The target was proteasome assembly chaperone 3 from Caenogastropoda.

Target sequence: MAAPVSSTSKSPVSSAQVAVNVKGQRTDIHCSVFTDQLYVIVTQFCKLGTLVQVKPETVVDDMEGTTPVLTAKVLFGNDEPLVHVISRRIAASLKPSKPVLLALSLKDTSREAVFPLLPAIQSCVARAQGGNSAQPISEEVLVR

Starting minibinder sequence: MKVIKFEKVIIILMDDGNAIIFKSDDASEEELKEAIEEVRKYYKEKYGIEEFIVRIIPYFFNN

Predicted structure:
């Protein structure tokens, strides 16, 4: 056995994926559940589109005390107001308790195109959170 | 935050020390090794650390 110069160790991550057709458009959905965040991919082009981090935060309101809100930050891609709206809408449907990292690649970002996708996204996330991993396709790698 | 793009991988190096590699199904093991070395270089130069965790997420480039 040779002495290691450096080493890595891999751990499988709870995940799920589905493919759906909505109005004739194939949409691929992937979810991975990490300790500190939830990764969700929603793609109709098989490409990394816009990457958005949506965080649940608490805002102090003069009349009502604290109010939970979602704040969106575009990490990669076009930083347009519509992206923030869509990302917050998708994330809100998941009722997150930790940040959601969204990779979005959609042909049509209108409400009519996005709203029908929400049940499939919710279902995929629920499967991933339930610990029912059909295939361990995401992983964490500890590098030493 | 830094983003590094290769042909079959995209590396996201976040300010809080998280590293994410999105990889295609056809990315080679060598391409993944090179990506991890880019993460190592970044964290060593910026934070002086040599042990870290990388999260590898498949991305469907062919569908």
């Amino acid at each position: 056995m040779a002495a290691p110069v450096s080493s890595t160790s891999k751990s499988p991550v709870s995940s799920a994926q589905v493919a759906v057709n909505v109005k004739g458009q194939r949409t691929d959905i992937h979810c991975s559940v990490f300790t500190d965040q939830l990764y969700v991919i929603v793609t109709q082009f098989c490409k990394l589109g816009t990457l958005v981090q949506v965080k649940p935060e608490t805002v102090v309101d003069d009349m009502e005390g604290t109010t939970p809100v979602l704040t969106a930050k575009v990490l990669f891609g076009n930083d347009e107001p519509l992206v923030h709206v869509i990302s917050r809408r998708i994330a809100a449907s998941l009722k997150p308790s930790k940040p959601v990292l969204l990779a979005l690649s959609l042909k049509d970002t209108s409400r009519e195109a996005v709203f029908p996708l929400l049940p499939a996204i919710q279902s995929c996330v629920a499967r991933a959170q339930g610990g029912n991993s059909a295939q361990p396709i995401s992983e964490e790698v500890l590098v030493r | 935050m830094k983003v590094i793009k290769f042909e079959k991988v995209i590396i996201i190096l976040m300010d809080d020390g998280n590293a994410i590699i999105f990889k295609s199904d056809d990315a080679s093991e060598e391409e993944l090794k090179e990506a991890i070395e880019e993460v190592r270089k970044y964290y060593k130069e910026k934070y002086g650390i040599e042990e870290f965790i990388v999260r590898i997420i498949p991305y469907f480039f062919n569908n």

All structures and all gains, losses and ties described here were computed, not measured.

The first variant, I36P+R40W, altered the binder's helix, where Ile36 lay against target Val143 and Arg40 grazed target Ser6, Val143 and Arg144. The modelled interaction became weaker than that of the starting design, its parent, and no reliable pose emerged. Proline lacks the backbone NH needed for helical hydrogen bonding and may have distorted the helix, although the bulky tryptophan could also have contributed.

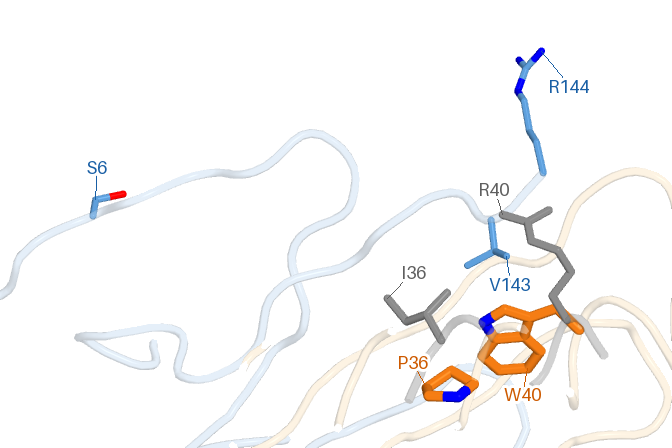
R40W and I36P near target Ser6, Val143 and Arg144, with old side chains in gray, new ones in orange and target residues in blue. Throughout, dashed lines are the polar contacts of just the one model drawn; the discussion ignores those that don't recur across predictions.

In R55E+P58N, the binder's Arg55, on its fourth strand, had rested on target Phe34 and Glu140 and formed salt bridges with Asp36 and Glu140. Pro58, in the following loop, had touched target His30, Ile137 and Ser138. The predicted interaction weakened, leaving the binder's placement uncertain. A glutamate facing these carboxylates would plausibly turn attraction into repulsion, but its effect was not separated from the loss of the proline.

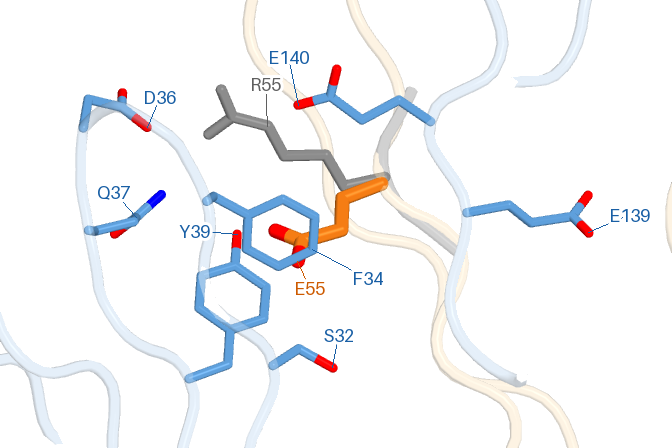
R55E, overlaid on the parent's pose, near target Phe34, Asp36 and Glu140.

E50D+E51S+F61Y changed three binder loop residues. Glu50 had brushed target Val143 and Arg144, Glu51 had lain against Arg144, and Phe61 against Cys46 and Lys47. The modelled interaction was essentially unchanged, and the parent was retained. Asp50 and Ser51 only skimmed target Val143 and Arg144, while Tyr61 kept the phenylalanine's contacts, suggesting some tolerance at these sites.

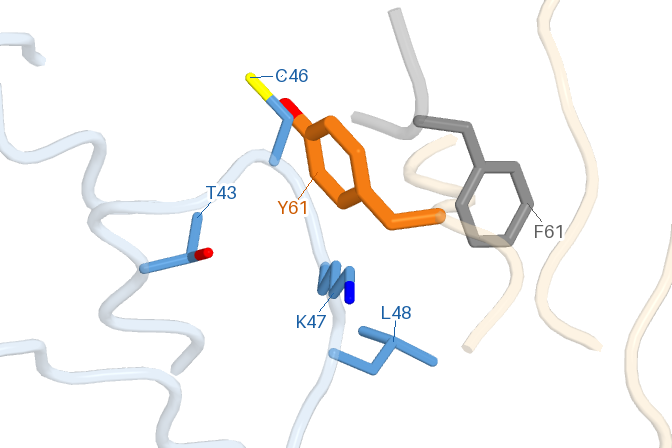
F61Y beside target Thr43, Cys46, Lys47 and Leu48.

E50D alone shortened the binder glutamate at the fringe of target Val143 and Arg144. It made no appreciable difference to the modelled interaction and was not adopted. The aspartate preserved both the charge and the marginal contacts.

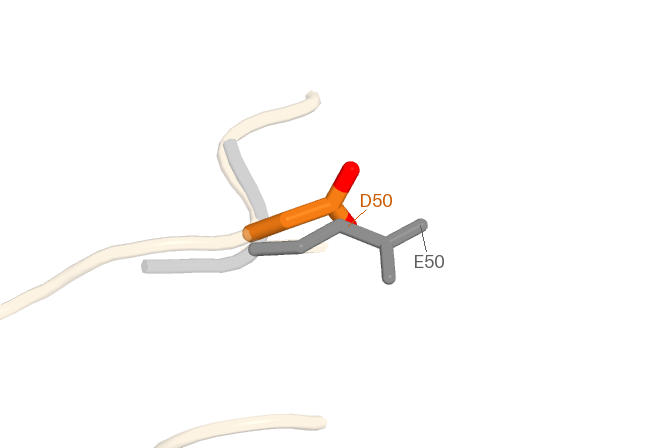
E50D, with no target residue near enough to be drawn.

I12L+R40V+R55V replaced the binder's Ile12, a second-strand residue touching target Leu51, together with Arg40 near the target's C terminus and the salt-bridging Arg55. The modelled interaction was much weaker, with no dependable pose. Valine at 55 could not pair with target Asp36 or Glu140, a likely cost, though the other mutations may have added to it.

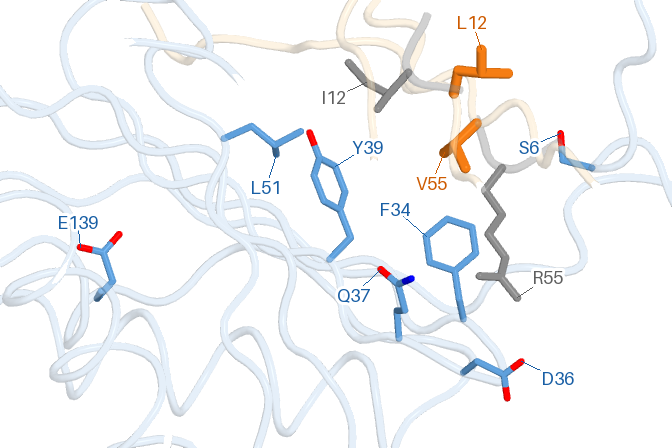
R55V and I12L, with target residues including Phe34, Asp36 and Leu51.

F61E put an acid in place of the binder ring that touched target Cys46 and Lys47. Predicted binding stayed about level, and the parent stood. Glu61 retained contact with target Lys47 but not Cys46, so the ring appeared dispensable in this parent.

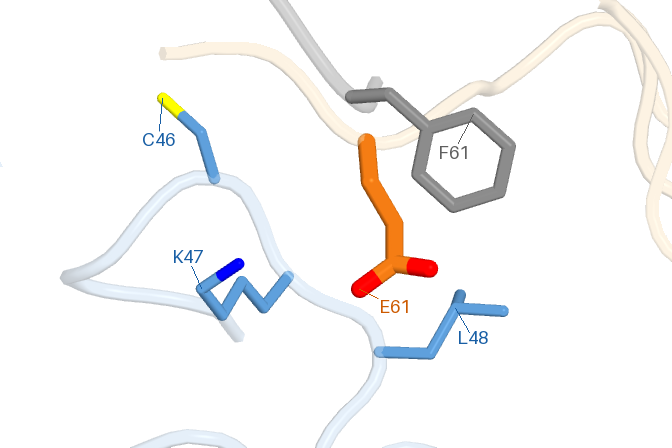
F61E beside target Cys46, Lys47 and Leu48.

F22K+R55F exchanged the binder's Phe22, which reached from the third strand to target Leu48 and Leu51, and Arg55, the partner of target Asp36 and Glu140. A large weakening of the modelled interaction followed, and the complex could not be positioned reliably. The variant brought a charge to a hydrophobic patch and removed one from an acidic patch; either could have been responsible.

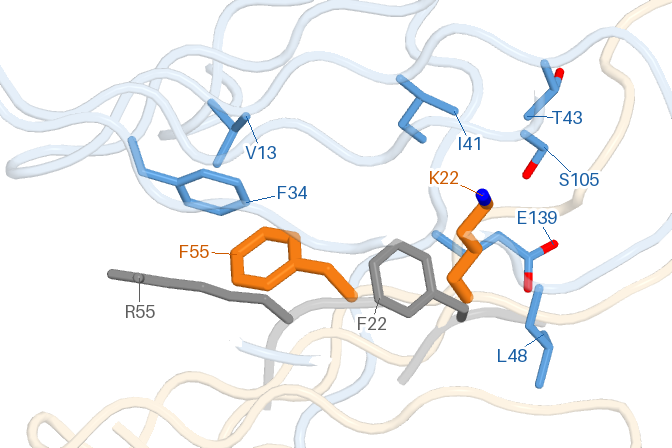
R55F and F22K, with target residues including Phe34, Ile41 and Leu48.

I20T+R55E combined the charge reversal at binder Arg55 with a change at Ile20, a third-strand residue lying on target Tyr39. The modelled interaction weakened sharply, and no trustworthy pose was obtained. Threonine offered less nonpolar surface, and glutamate was presumably repelled by target Asp36 and Glu140. Repeated losses pointed to Arg55, although it had never been mutated alone.

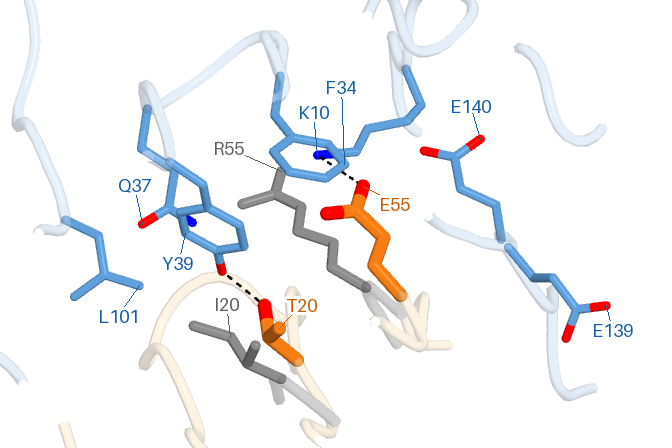
R55E and I20T, with target residues including Phe34, Tyr39 and Glu140.

K5Y replaced a lysine on the binder's first strand that made no persistent contact with the target. The modelled interaction held roughly steady, and the mutation was set aside. Tyr5 did reach target Phe76, but the added aromatic contact evidently brought little benefit.

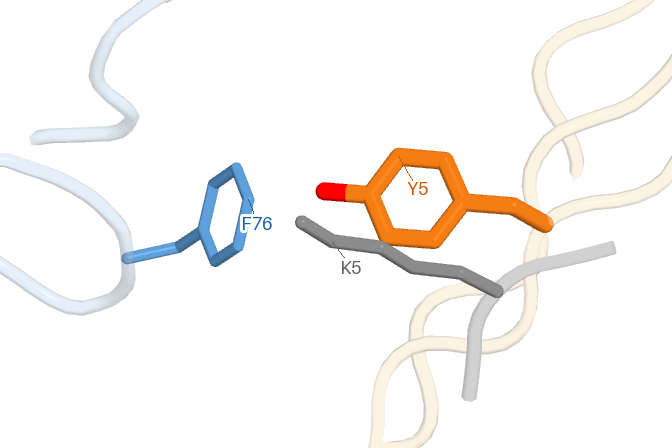
K5Y beside target Phe76.

V39A+E50D trimmed the binder's Val39, a helix residue without lasting target contact, and Glu50, which grazed target Val143 and Arg144. The modelled interaction became much stronger, and this variant became the parent. Ala39 still made no steady contact and Asp50 remained peripheral, but binder Arg40 gained a hydrogen bond to the backbone of target Arg144, and binder Val54 now touched target Val143. Because E50D alone had been neutral, V39A was implicated, by itself or in combination. The smaller residue may have let the helix settle more favorably beside the target's terminal strand.

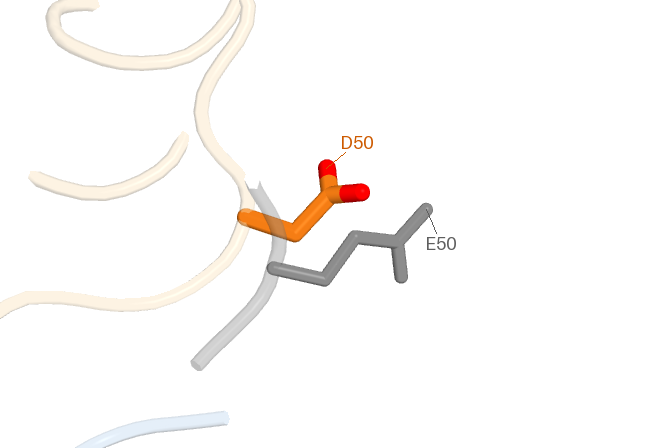
E50D, with no target residue within drawing range.

In V3I+K5E+F60G, the binder's first-strand Val3 had touched target Phe76, whereas Lys5 and the loop residue Phe60 had no stable target contacts in this parent. The modelled interaction strengthened, and all three mutations were carried forward. Ile3 stayed on target Phe76, and neither Glu5 nor Gly60 engaged the target. A fuller hydrophobic fit or a more flexible loop might have helped, but the contacts did not explain the gain.

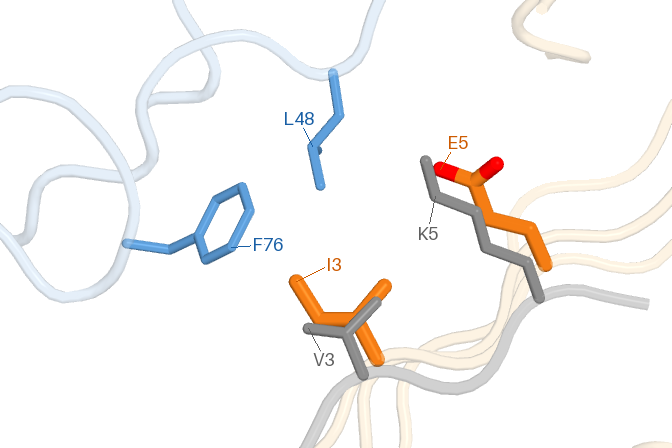
V3I and K5E, with target Leu48 and Phe76.

I20V+K46E+F61P involved the binder's Ile20, on target Tyr39; Lys46, a helix residue without steady target contact; and Phe61, which by now lay against target Ile41, Cys46, Lys47 and Leu48. The predicted interaction was far weaker. Val20 kept its contact, Glu46 made none, and Pro61 touched only target Cys46. Packing was also redistributed: binder Met1 lost target Phe76, for example, while binder Ile57 traded target His30 for Phe34. Since glutamate had been tolerated at 61 in an earlier parent, the cause may have been proline's backbone constraint, the ring's enlarged role or the accompanying mutations.

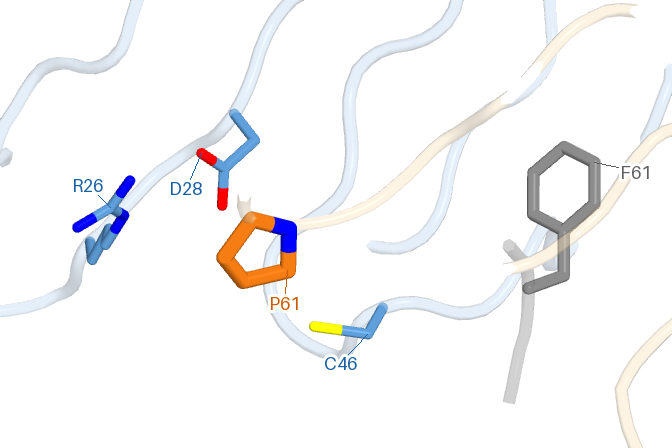
F61P near target Arg26, Asp28 and Cys46, with the parent binder overlaid on the new pose.

I57Q+N62V changed the binder's Ile57, which lay on target His30 and Tyr39 at the end of the fourth strand, and the loop residue Asn62, which touched target Cys46 and hydrogen-bonded through its backbone to Cys46 and Lys47. This greatly weakened the modelled interaction, and the pose shifted. Gln57 contacted target Tyr39 and Leu48 and hydrogen-bonded to Ser138, while Val62 disengaged. Binder Tyr59 also lost its hydrogen bond to target Asp28. The new polar contact apparently could not offset the altered packing and the loosened tail.

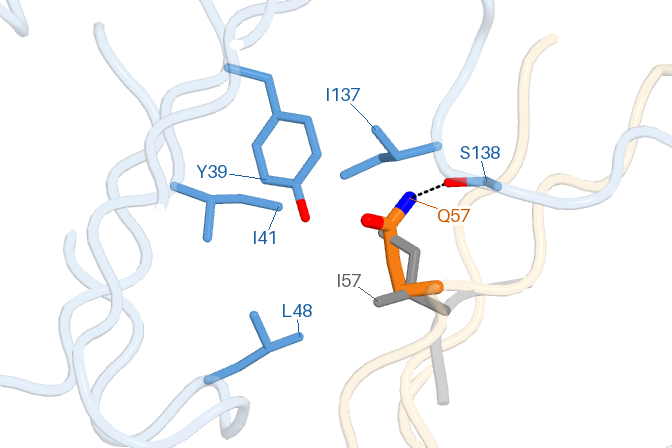
I57Q near target Tyr39, Leu48 and Ser138, with the parent binder overlaid on the new pose.

F22H replaced the binder phenylalanine that, in this parent, rested on target Ile41 and Leu48. The modelled interaction grew stronger, making this variant the new parent. His22 lay against target Tyr39 and Ile41 and hydrogen-bonded to Tyr39. Binder Met14 and Ile20 gained contacts with target Leu101 and Phe34, respectively, and binder Asn18 hydrogen-bonded to target Asp36, although binder Val54 and Tyr59 lost some packing. Histidine probably suited the site because it kept a flat ring while offering a polar partner to the tyrosine hydroxyl.

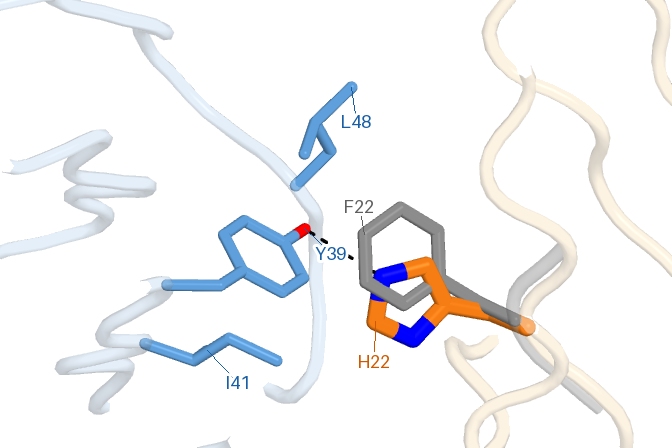
F22H beside target Tyr39, Ile41 and Leu48.

H22F+I53R+F61P reverted the binder histidine bonded to target Tyr39, replaced Ile53, a fourth-strand residue against target Glu140, and altered Phe61, which touched target Ile41 and Cys46 to Leu48. The modelled interaction was markedly weaker, and no pose could be assigned with confidence. The reversion undid a known gain, and proline at 61 had accompanied an earlier loss. Any attraction between Arg53 and target Glu140 was seemingly insufficient to compensate.

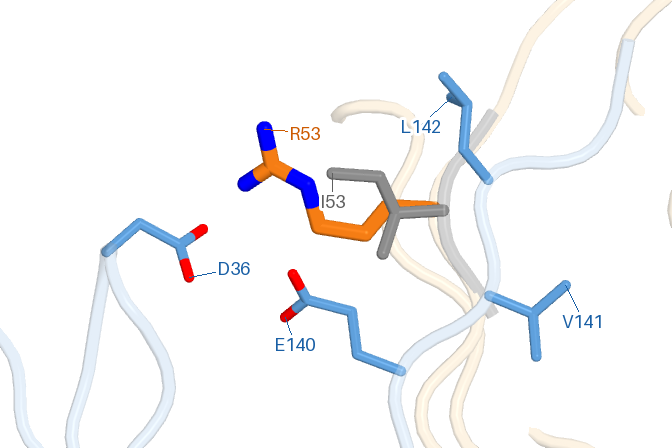
I53R, overlaid on the parent's pose, near target Asp36, Glu140, Val141 and Leu142.

R40H+R55Q+I56T altered the binder's Arg40, hydrogen-bonded to the backbone of target Arg144; Arg55, paired with target Asp36 and Glu140; and Ile56, whose backbone bonded to that of target Glu139. Predicted binding weakened substantially, and the binder moved. His40 kept the hydrogen bond and lay against target Val143 and Arg144. Gln55 touched target Glu140 without salt bridges, Thr56 only skimmed target Ser138 and Glu139, and binder Met1 and Ile3 left target Phe76. Loss of the charge pairing and fraying of the strand pairing were the likeliest causes.

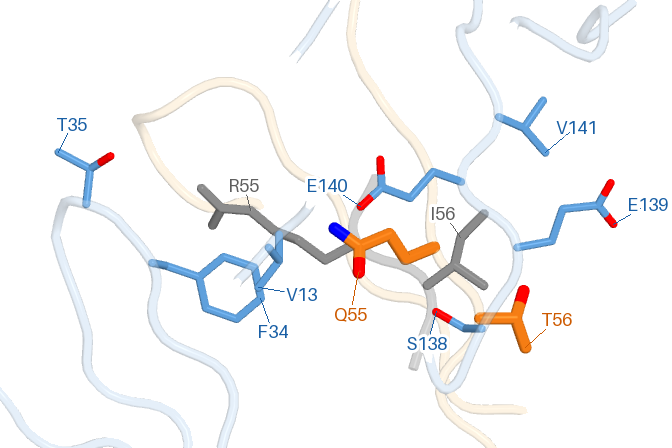
R55Q and I56T, with target residues including Phe34, Ser138, Glu139 and Glu140.

I10V shortened a residue on the binder's second strand that had no consistent target contact in this parent. The modelled interaction remained comparable, so the parent was kept. Val10 likewise stayed clear of the target, and renewed contact between binder Val54 and target Val143 brought no evident advantage.

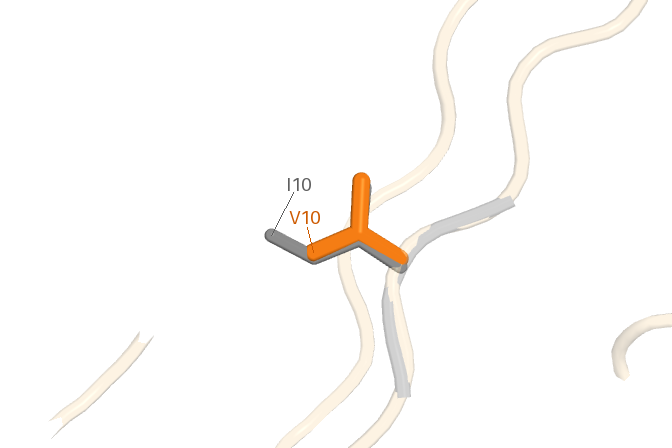
I10V, with no target residue close enough to appear.

The best design overall carried V3I+K5E+F22H+V39A+E50D+F60G. Its modelled interaction was far stronger than that of the starting design, and its interface was predicted with confidence.

Final sequence: MKIIEFEKVIIILMDDGNAIIHKSDDASEEELKEAIEEARKYYKEKYGIDEFIVRIIPYGFNN

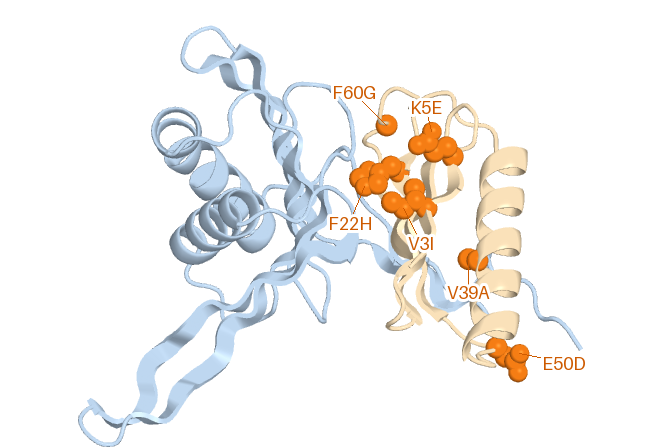
The final complex, with the target in pale blue, the binder in pale orange and side chains differing from the start as orange spheres.

Taken together, the predictions favored a binder that paired with the target's C-terminal strand, the backbones of binder Phe52, Val54 and Ile56 bonding to target Val143, Val141 and Glu139. They favored arginine at binder position 55, against target Phe34, Asp36 and Glu140; every variant lacking it was predicted to bind more weakly, though each carried other mutations. Binder Ile20 and Ile57 supplied hydrophobic cover for target Phe34 and Tyr39, and position 22 did best with histidine, a ring able to hydrogen-bond to Tyr39. Nonpolar binder residues at 1, 3, 12 and 14 covered target Leu48, Leu51, Leu75, Phe76 and Leu101. In the helix, a small residue at 39 was favored alongside Asp50, with Ile36 and Arg40 holding the target's terminus. The binder's tail was held by Tyr59 at target Asp28 and by Phe61 and Asn62 around target Cys46 and Lys47.

Binder positions 5, 10 and 50 tolerated the substitutions tried. With the caveat that they were tested only in combinations, the predictions argued against proline at 36 or 61, lysine at 22, polar replacements for Ile20, Ile56 or Ile57, valine at 62 and, most consistently, removal of the positive charge at 55.